# Fitting a helical minibinder to YhaI

This site on YhaI, an uncharacterized Bacillus subtilis protein, mixes small residues, aromatic rings and charged groups. A binder must cover the nonpolar surface without burying charges unpaired.

Target sequence: MDSMDHRIERLEYYIQLLVKTVDMDRYPFYALLIDKGLSKEEGEAVMRICDELSEELATQKAQGFVTFDKLLALFAGQLNEKLDVHETIFALYEQGLYQELMEVFIDIMKHFD

Starting binder: SIEEMLEEMIRELTRRIREAIREFRRARREGDEESEEEFMEMIVSLLKRRYALIMMLREVRAQ

Backbone model:
């Protein structure tokens, strides 16, 4: 039966091996979660926000909506305070997560009214 | 410098965005729908402005 110290040391070794083999530039959202120290529960909450807003986007598109500023505001207002809104959007977009939603957010931010 | 000016403007907008988010959350908790809508609009406006400055800063740094 492994002690907590031995399990931690082994996990640290495995992480070192993985870092040597993984191109973290391809996973900017996961890198962001690690850099800002989000827990598993906190990271999952971010993804649940994106899941819910993606469903709402699909609903609003089906209803004939063509502007989605409210969804961006909801994302910003619910996002974990450890995370910056723009940095998180760019990281999700670059990693290919929630692609349709992130494209909408970027389109909103590009347009000045 | 232009770079330093853009960085200061971005910091100021970051502070204002954080404040607007706090006010949005407070309005939502209190059921104040009018304030909630007002702060949602403010958040989007501030995000658009900061996005533009971030893009300008990237352009300046690429020179």
């Amino acid at each position: 039966m492994d002690s907590m110290d031995h399990r931690i040391e082994r996990l640290e070794y495995y992480i070192q091996l993985l870092v040597k083999t993984v191109d973290m530039d391809r996973y900017p959202f996961y890198a962001l979660l690690i850099d800002k120290g989000l827990s598993k529960e906190e990271g999952e909450a971010v993804m649940r926000i994106c899941d819910e807003l993606s469903e709402e986007l699909a609903t609003q598109k089906a209803q004939g909506f063509v502007t989605f500023d409210k969804l961006l505001a909801l994302f910003a207002g619910q996002l974990n305070e450890k995370l910056d809104v723009h940095e998180t959007i760019f990281a999700l977009y670059e990693q290919g997560l929630y692609q349709e939603l992130m494209e909408v957010f970027i389109d909103i931010m590009k347009h000045f009214d | 410098s232009i770079e330093e000016m853009l960085e200061e403007m971005i910091r100021e907008l970051t502070r204002r965005i954080r404040e607007a988010i706090r006010e949005f959350r407070r309005a939502r908790r209190e059921g104040d729908e009018e304030s909630e809508e007002e702060f949602m609009e403010m958040i989007v406006s501030l995000l658009k402005r900061r996005y533009a400055l971030i893009m300008m800063l990237r352009e300046v740094r690429a020179q």

All structures and binding outcomes here come from a model's predictions, with no laboratory measurement. Each design is built from and compared with the reference, the best binder so far. Substitutions belong to the 63-residue binder, and residues numbered 69 or higher to the target.

## Val44His, Lys48Arg and Tyr51Leu

On the binder's second helix, Val44 touches Asp69 and Ala73, Lys48 pairs with Asp69 and Asp113, and Tyr51 covers His86, Phe90, Met109 and Lys110. What happens when all three change?

The design is far inferior by the score and cannot be placed confidently. Disturbing three central contacts together probably explains this.

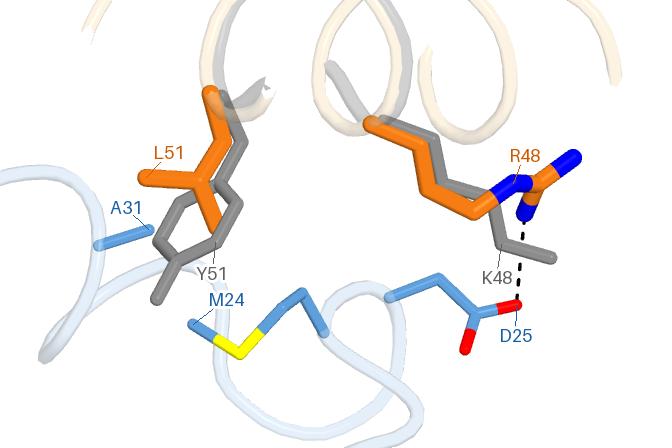
Tyr51Leu and Lys48Arg, overlaid in the new pose near target Met24, Asp25 and Ala31, with old side chains gray, new ones orange and target residues blue. Here and below, any dashes link polar atoms that lie close in one sampled model; only those that persist from model to model count as bonds in the text.

## Met40Ile and Ala52Tyr

Met40 lies against Lys70, Ala73 and Leu74, while Ala52 grazes Phe112. How do a branched chain and a ring fare here?

The predicted effect is negative. Tyr52 reaches Phe112, but Ile40 misses Leu74 and Lys48 loses its Asp69 salt bridge, which may outweigh the gain.

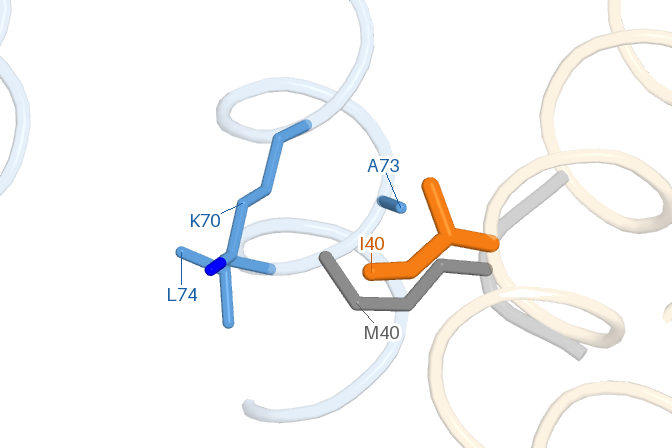
Met40Ile beside target Lys70, Ala73 and Leu74.

## Phe24Tyr, Arg25Tyr and Tyr51Pro

On the first helix, Phe24 rests on Gly77 and Arg25 hydrogen-bonds to the Gly77 and Leu79 backbone. What if both become tyrosine while proline replaces Tyr51?

This design comes out far behind in the prediction, with no reliable placement. Proline removes a broad aromatic contact and may distort the helix, though its share of the loss is unknown.

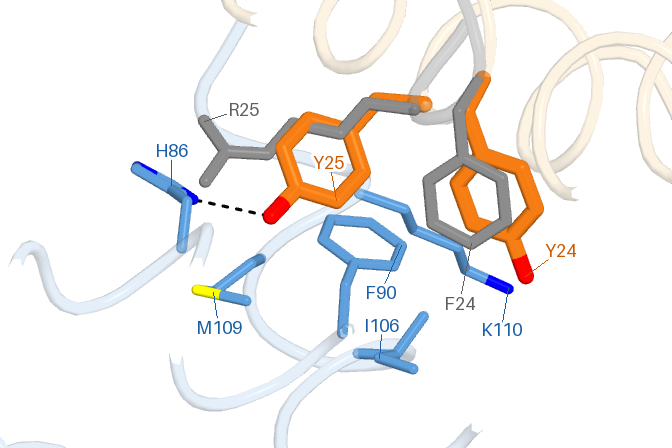
Arg25Tyr and Phe24Tyr, overlaid in the new pose near target His86, Phe90 and Met109.

## Ile43Val

Ile43, on the second helix, only brushes Ala73 and Ala76. Does removing one carbon matter?

The prediction is essentially unchanged, and the substitution is dropped. Val43 brushes the same alanines, suggesting that the extra carbon contributes little.

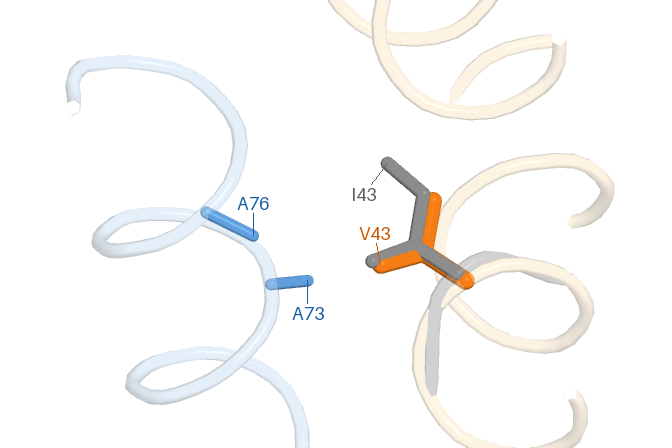
Ile43Val beside target Ala73 and Ala76.

## Phe24Tyr, Arg28Ala and Arg58Lys

Phe24 covers Gly77, Arg28 skims Leu74 and Gln78, and Arg58 skims Phe90. What follows from adding a hydroxyl and shortening both arginines?

By the model, the design is less likely to bind. Tyr24 keeps Gly77, but Ala28 and Lys58 have no steady partners, and Ile54 leaves His86. Light peripheral contacts may add up.

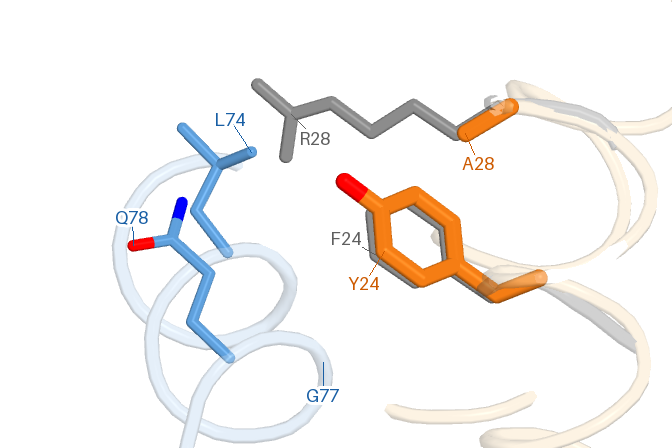
Phe24Tyr and Arg28Ala near target Leu74, Gly77 and Gln78.

## Ile21Tyr, Tyr51Leu and Arg58Glu

Ile21 sits on Ala76, Tyr51 spans the patch around Phe90, and Arg58 lies at its edge. How does replacing them turn out?

The predicted effect is strongly negative. Leu51 retains His86 and Phe90 but misses Met109 and Lys110. Tyr21 shifts to Gly77, Glu58 finds no partner, and Arg25 loses its backbone hydrogen bonds, so both helices seem less well seated.

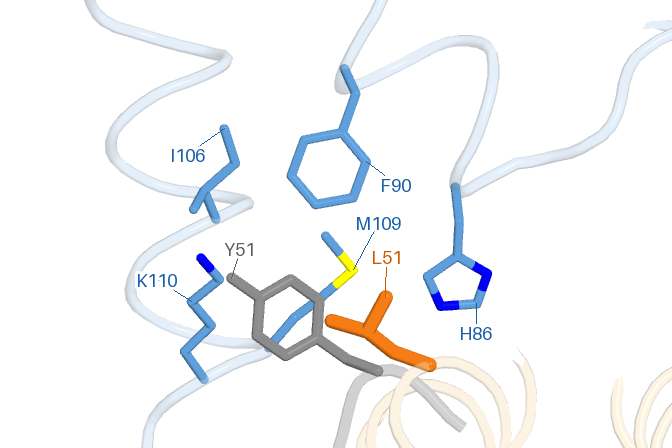
Tyr51Leu among target His86, Phe90, Met109 and Lys110.

## Lys48Arg and Arg58Met

Lys48 bridges Asp69 and Asp113 while leaning on Ile108 and Met109. What does arginine do there, with methionine replacing Arg58 near Phe90?

The design is inferior by the score. Arg48 keeps both salt bridges and adds hydrogen bonds to the Ile108 and His111 backbone, while Met58 makes no lasting contact. These contacts do not explain the decline.

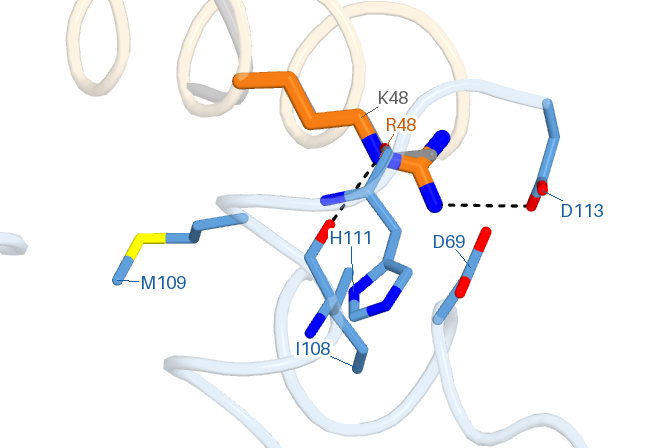
Lys48Arg with target Asp69, Ile108, His111 and Asp113.

## Arg50Lys

Arg50, on the second helix, pairs with Asp84 and both touches and hydrogen-bonds to His86. How does a smaller cation compare?

Lysine comes out ahead in the prediction, and this design becomes the reference. The hydrogen bond goes, but the salt bridge and His86 packing remain, and Ile54 gains Phe90. The slimmer side chain may let the helix settle more favorably.

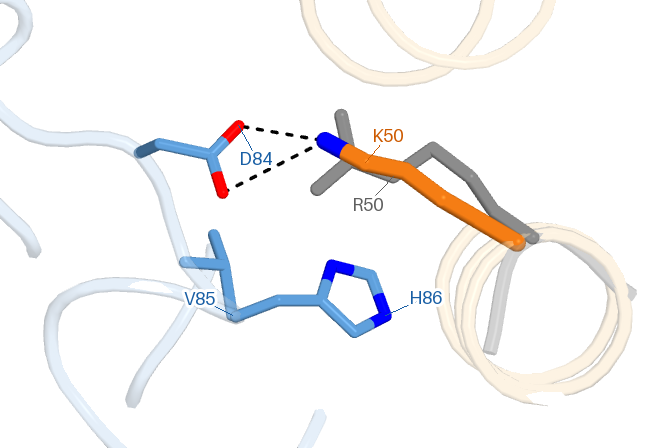
Arg50Lys beside target Asp84, Val85 and His86.

## Ala52Phe

Ala52 scarcely reaches Phe112. What does an aromatic ring do here on its own?

The design is about level by the score, so alanine stays. Phe52 lies against Phe112, but this contact apparently adds little.

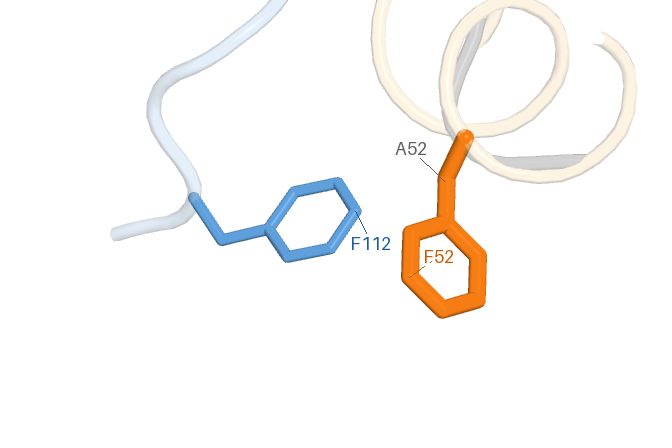
Ala52Phe beside target Phe112.

## Arg16Gln, Met40Gln and Arg49Ala

Arg16 and Arg49 have no steady target partners, while Met40 touches Lys70, Ala73 and Leu74. What comes of removing two charges and making position 40 polar?

The predicted effect is positive, and all three substitutions enter the reference. Gln40 keeps Lys70 and Ala73, Phe24 gains Ala73 and Leu74, and Leu47 gains Met109. A subtle repacking may be responsible, but no substitution can be credited alone.

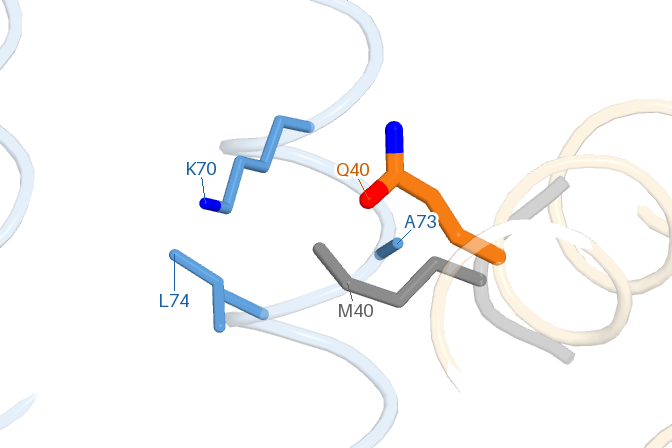
Met40Gln near target Lys70, Ala73 and Leu74.

## Ile17Gln, Ile43Phe and Ile54Gln

Ile17 grazes His86, Ile43 brushes Ala73 and Ala76, and Ile54 covers His86 and Phe90. What if two become polar and one grows?

Binding becomes far less likely, by the model, and no dependable arrangement emerges. The glutamines may weaken nonpolar packing, and Phe43 may crowd the target's alanines.

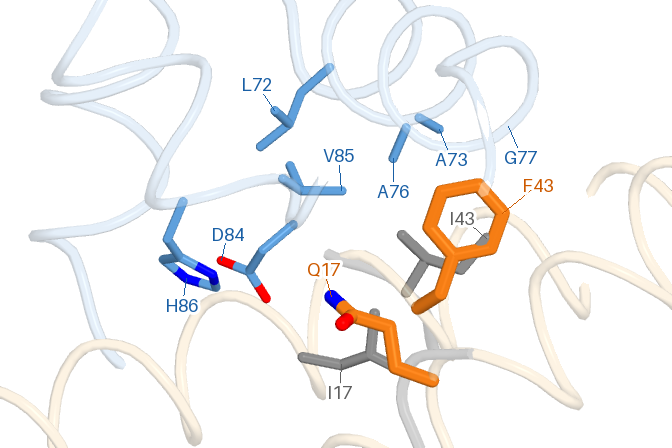
Ile43Phe and Ile17Gln near target Ala73, Ala76 and His86.

## Ile43Leu and Lys50Tyr

Ile43 lies near Ala73 and Ala76, while Lys50 pairs with Asp84 and touches His86. How do leucine and tyrosine compare?

They fall far behind in the prediction, leaving the binder's position uncertain. Tyrosine cannot form the Asp84 salt bridge, a plausible cause, although Leu43 may contribute.

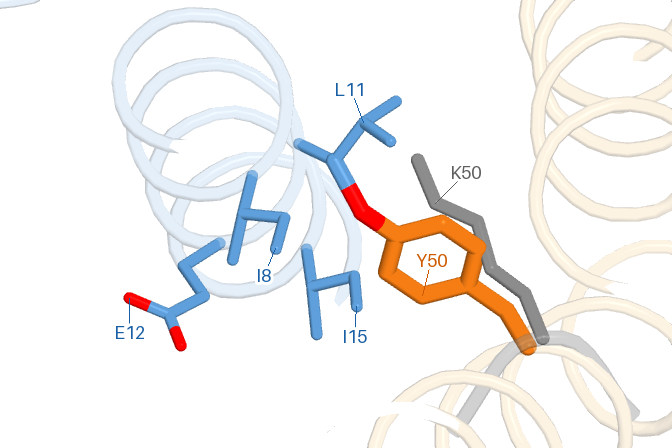
Lys50Tyr, overlaid in the new pose near target Ile8, Leu11, Glu12 and Ile15.

## Phe24Tyr and Ala52Pro

In the current reference, Phe24 touches Ala73, Leu74 and Gly77, and Ala52 meets Phe112. What results from a hydroxyl on the first helix and a proline in the second?

The design is superior by the score and becomes the reference. Tyr24 keeps only Gly77, Pro52 has no steady partner, and Tyr51 loses Ile106, while Met55 gains Phe90. Proline usually strains helices, but here it might bring Met55 toward the target. The contacts leave the cause unsettled.

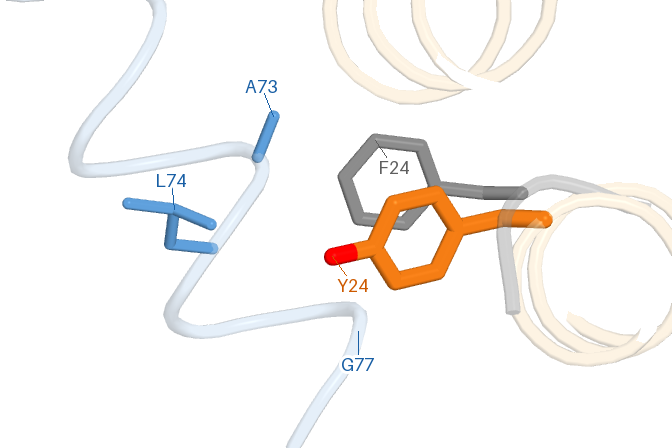
Phe24Tyr beside target Ala73, Leu74 and Gly77.

## Ile2Leu and Arg58Lys

Ile2 has no regular target contact, whereas Arg58 now rests on Phe90. Do two conservative substitutions register?

The predicted effect is neutral, and neither is kept. Lys58 only skims Phe90 and Ile54 leaves it, while Pro52 meets Phe112. This edge appears to tolerate small rearrangements.

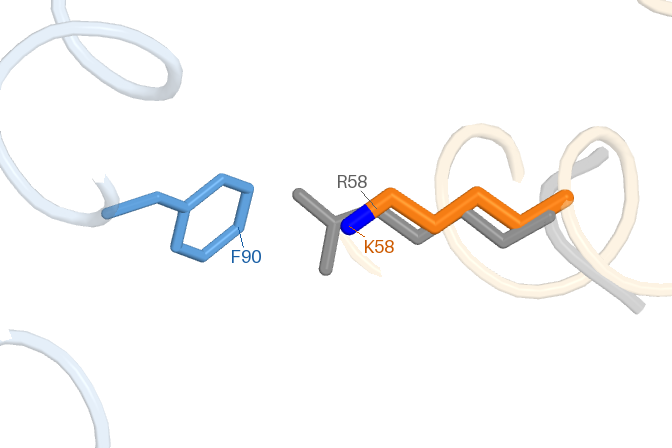
Arg58Lys beside target Phe90.

## Tyr24Phe and Gln40Met

Tyr24 touches Gly77, and Gln40 touches Ala73. What happens when both revert to the starting residues?

The prediction is roughly a tie, so the reference stands. Phe24 keeps Gly77, and Met40 regains Lys70 and Leu74. Unless the reversions offset each other, the earlier gains probably owe more to the accompanying substitutions.

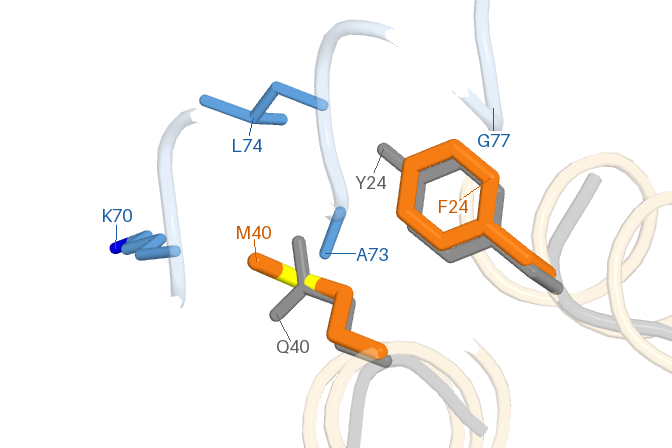
Gln40Met and Tyr24Phe near target Lys70, Ala73, Leu74 and Gly77.

## Ile21Leu and Val44Trp

Ile21 meets Ala76, and Val44 sits against Asp69 and Ala73. How do an isomer and a large ring fare?

The design is far inferior by the score. Leu21 keeps Ala76, and Trp44 adds Lys70 and a hydrogen bond to the Asp69 backbone. However, Leu47 loses Met109, and Lys48 loses Ile108 and Met109, suggesting that the ring wedges the helix away.

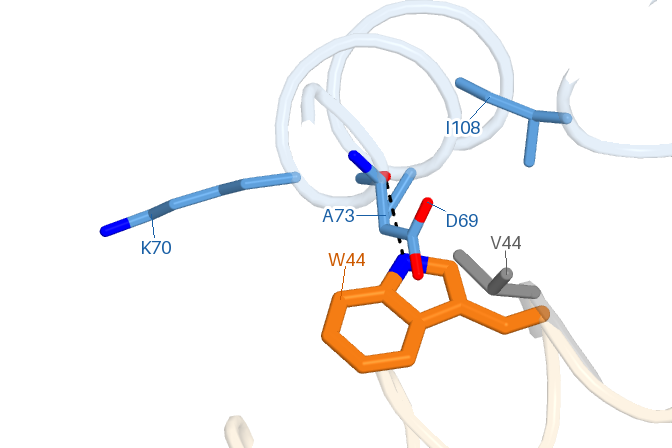
Val44Trp among target Asp69, Lys70, Ala73 and Ile108.

## What YhaI wants from a binder

The best design carries Arg16Gln, Phe24Tyr, Met40Gln, Arg49Ala, Arg50Lys and Ala52Pro. It comes out far ahead of the start in the prediction, with a confidently modelled interface.

Final sequence: SIEEMLEEMIRELTRQIREAIREYRRARREGDEESEEEFQEMIVSLLKAKYPLIMMLREVRAQ

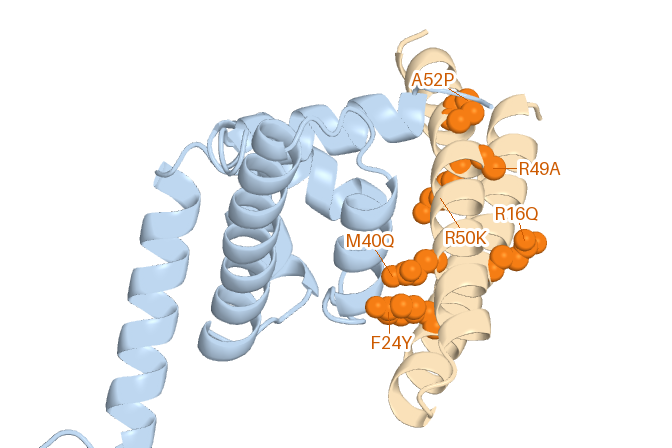
The final complex, with the target pale blue, the binder pale orange and substituted side chains as orange spheres.

The predictions favor a second helix that combines nonpolar packing with paired charges. Leu47 sits against Leu72, Val85, His86 and Met109, and Tyr51 spans His86, Phe90, Met109 and Lys110. Ile54, Met55 and Arg58 gather around Phe90. Lys48 pairs with Asp69 and Asp113, and Lys50 with Asp84. Lysine over arginine at position 50 is the only gain traced to a single substitution.

On the first helix, the favored designs place an aliphatic residue at 21 against Ala76, an aromatic ring at 24 over Gly77, and Arg25 beside the target backbone and Glu81. Positions 40 and 52 on the second helix appear more permissive.

The predictions argue against bulky rings at 43 or 44, removing the charge at 50, losing the ring at 51 and making 54 polar, although each warning comes from combined substitutions. Extra contacts alone do not ensure better predicted binding.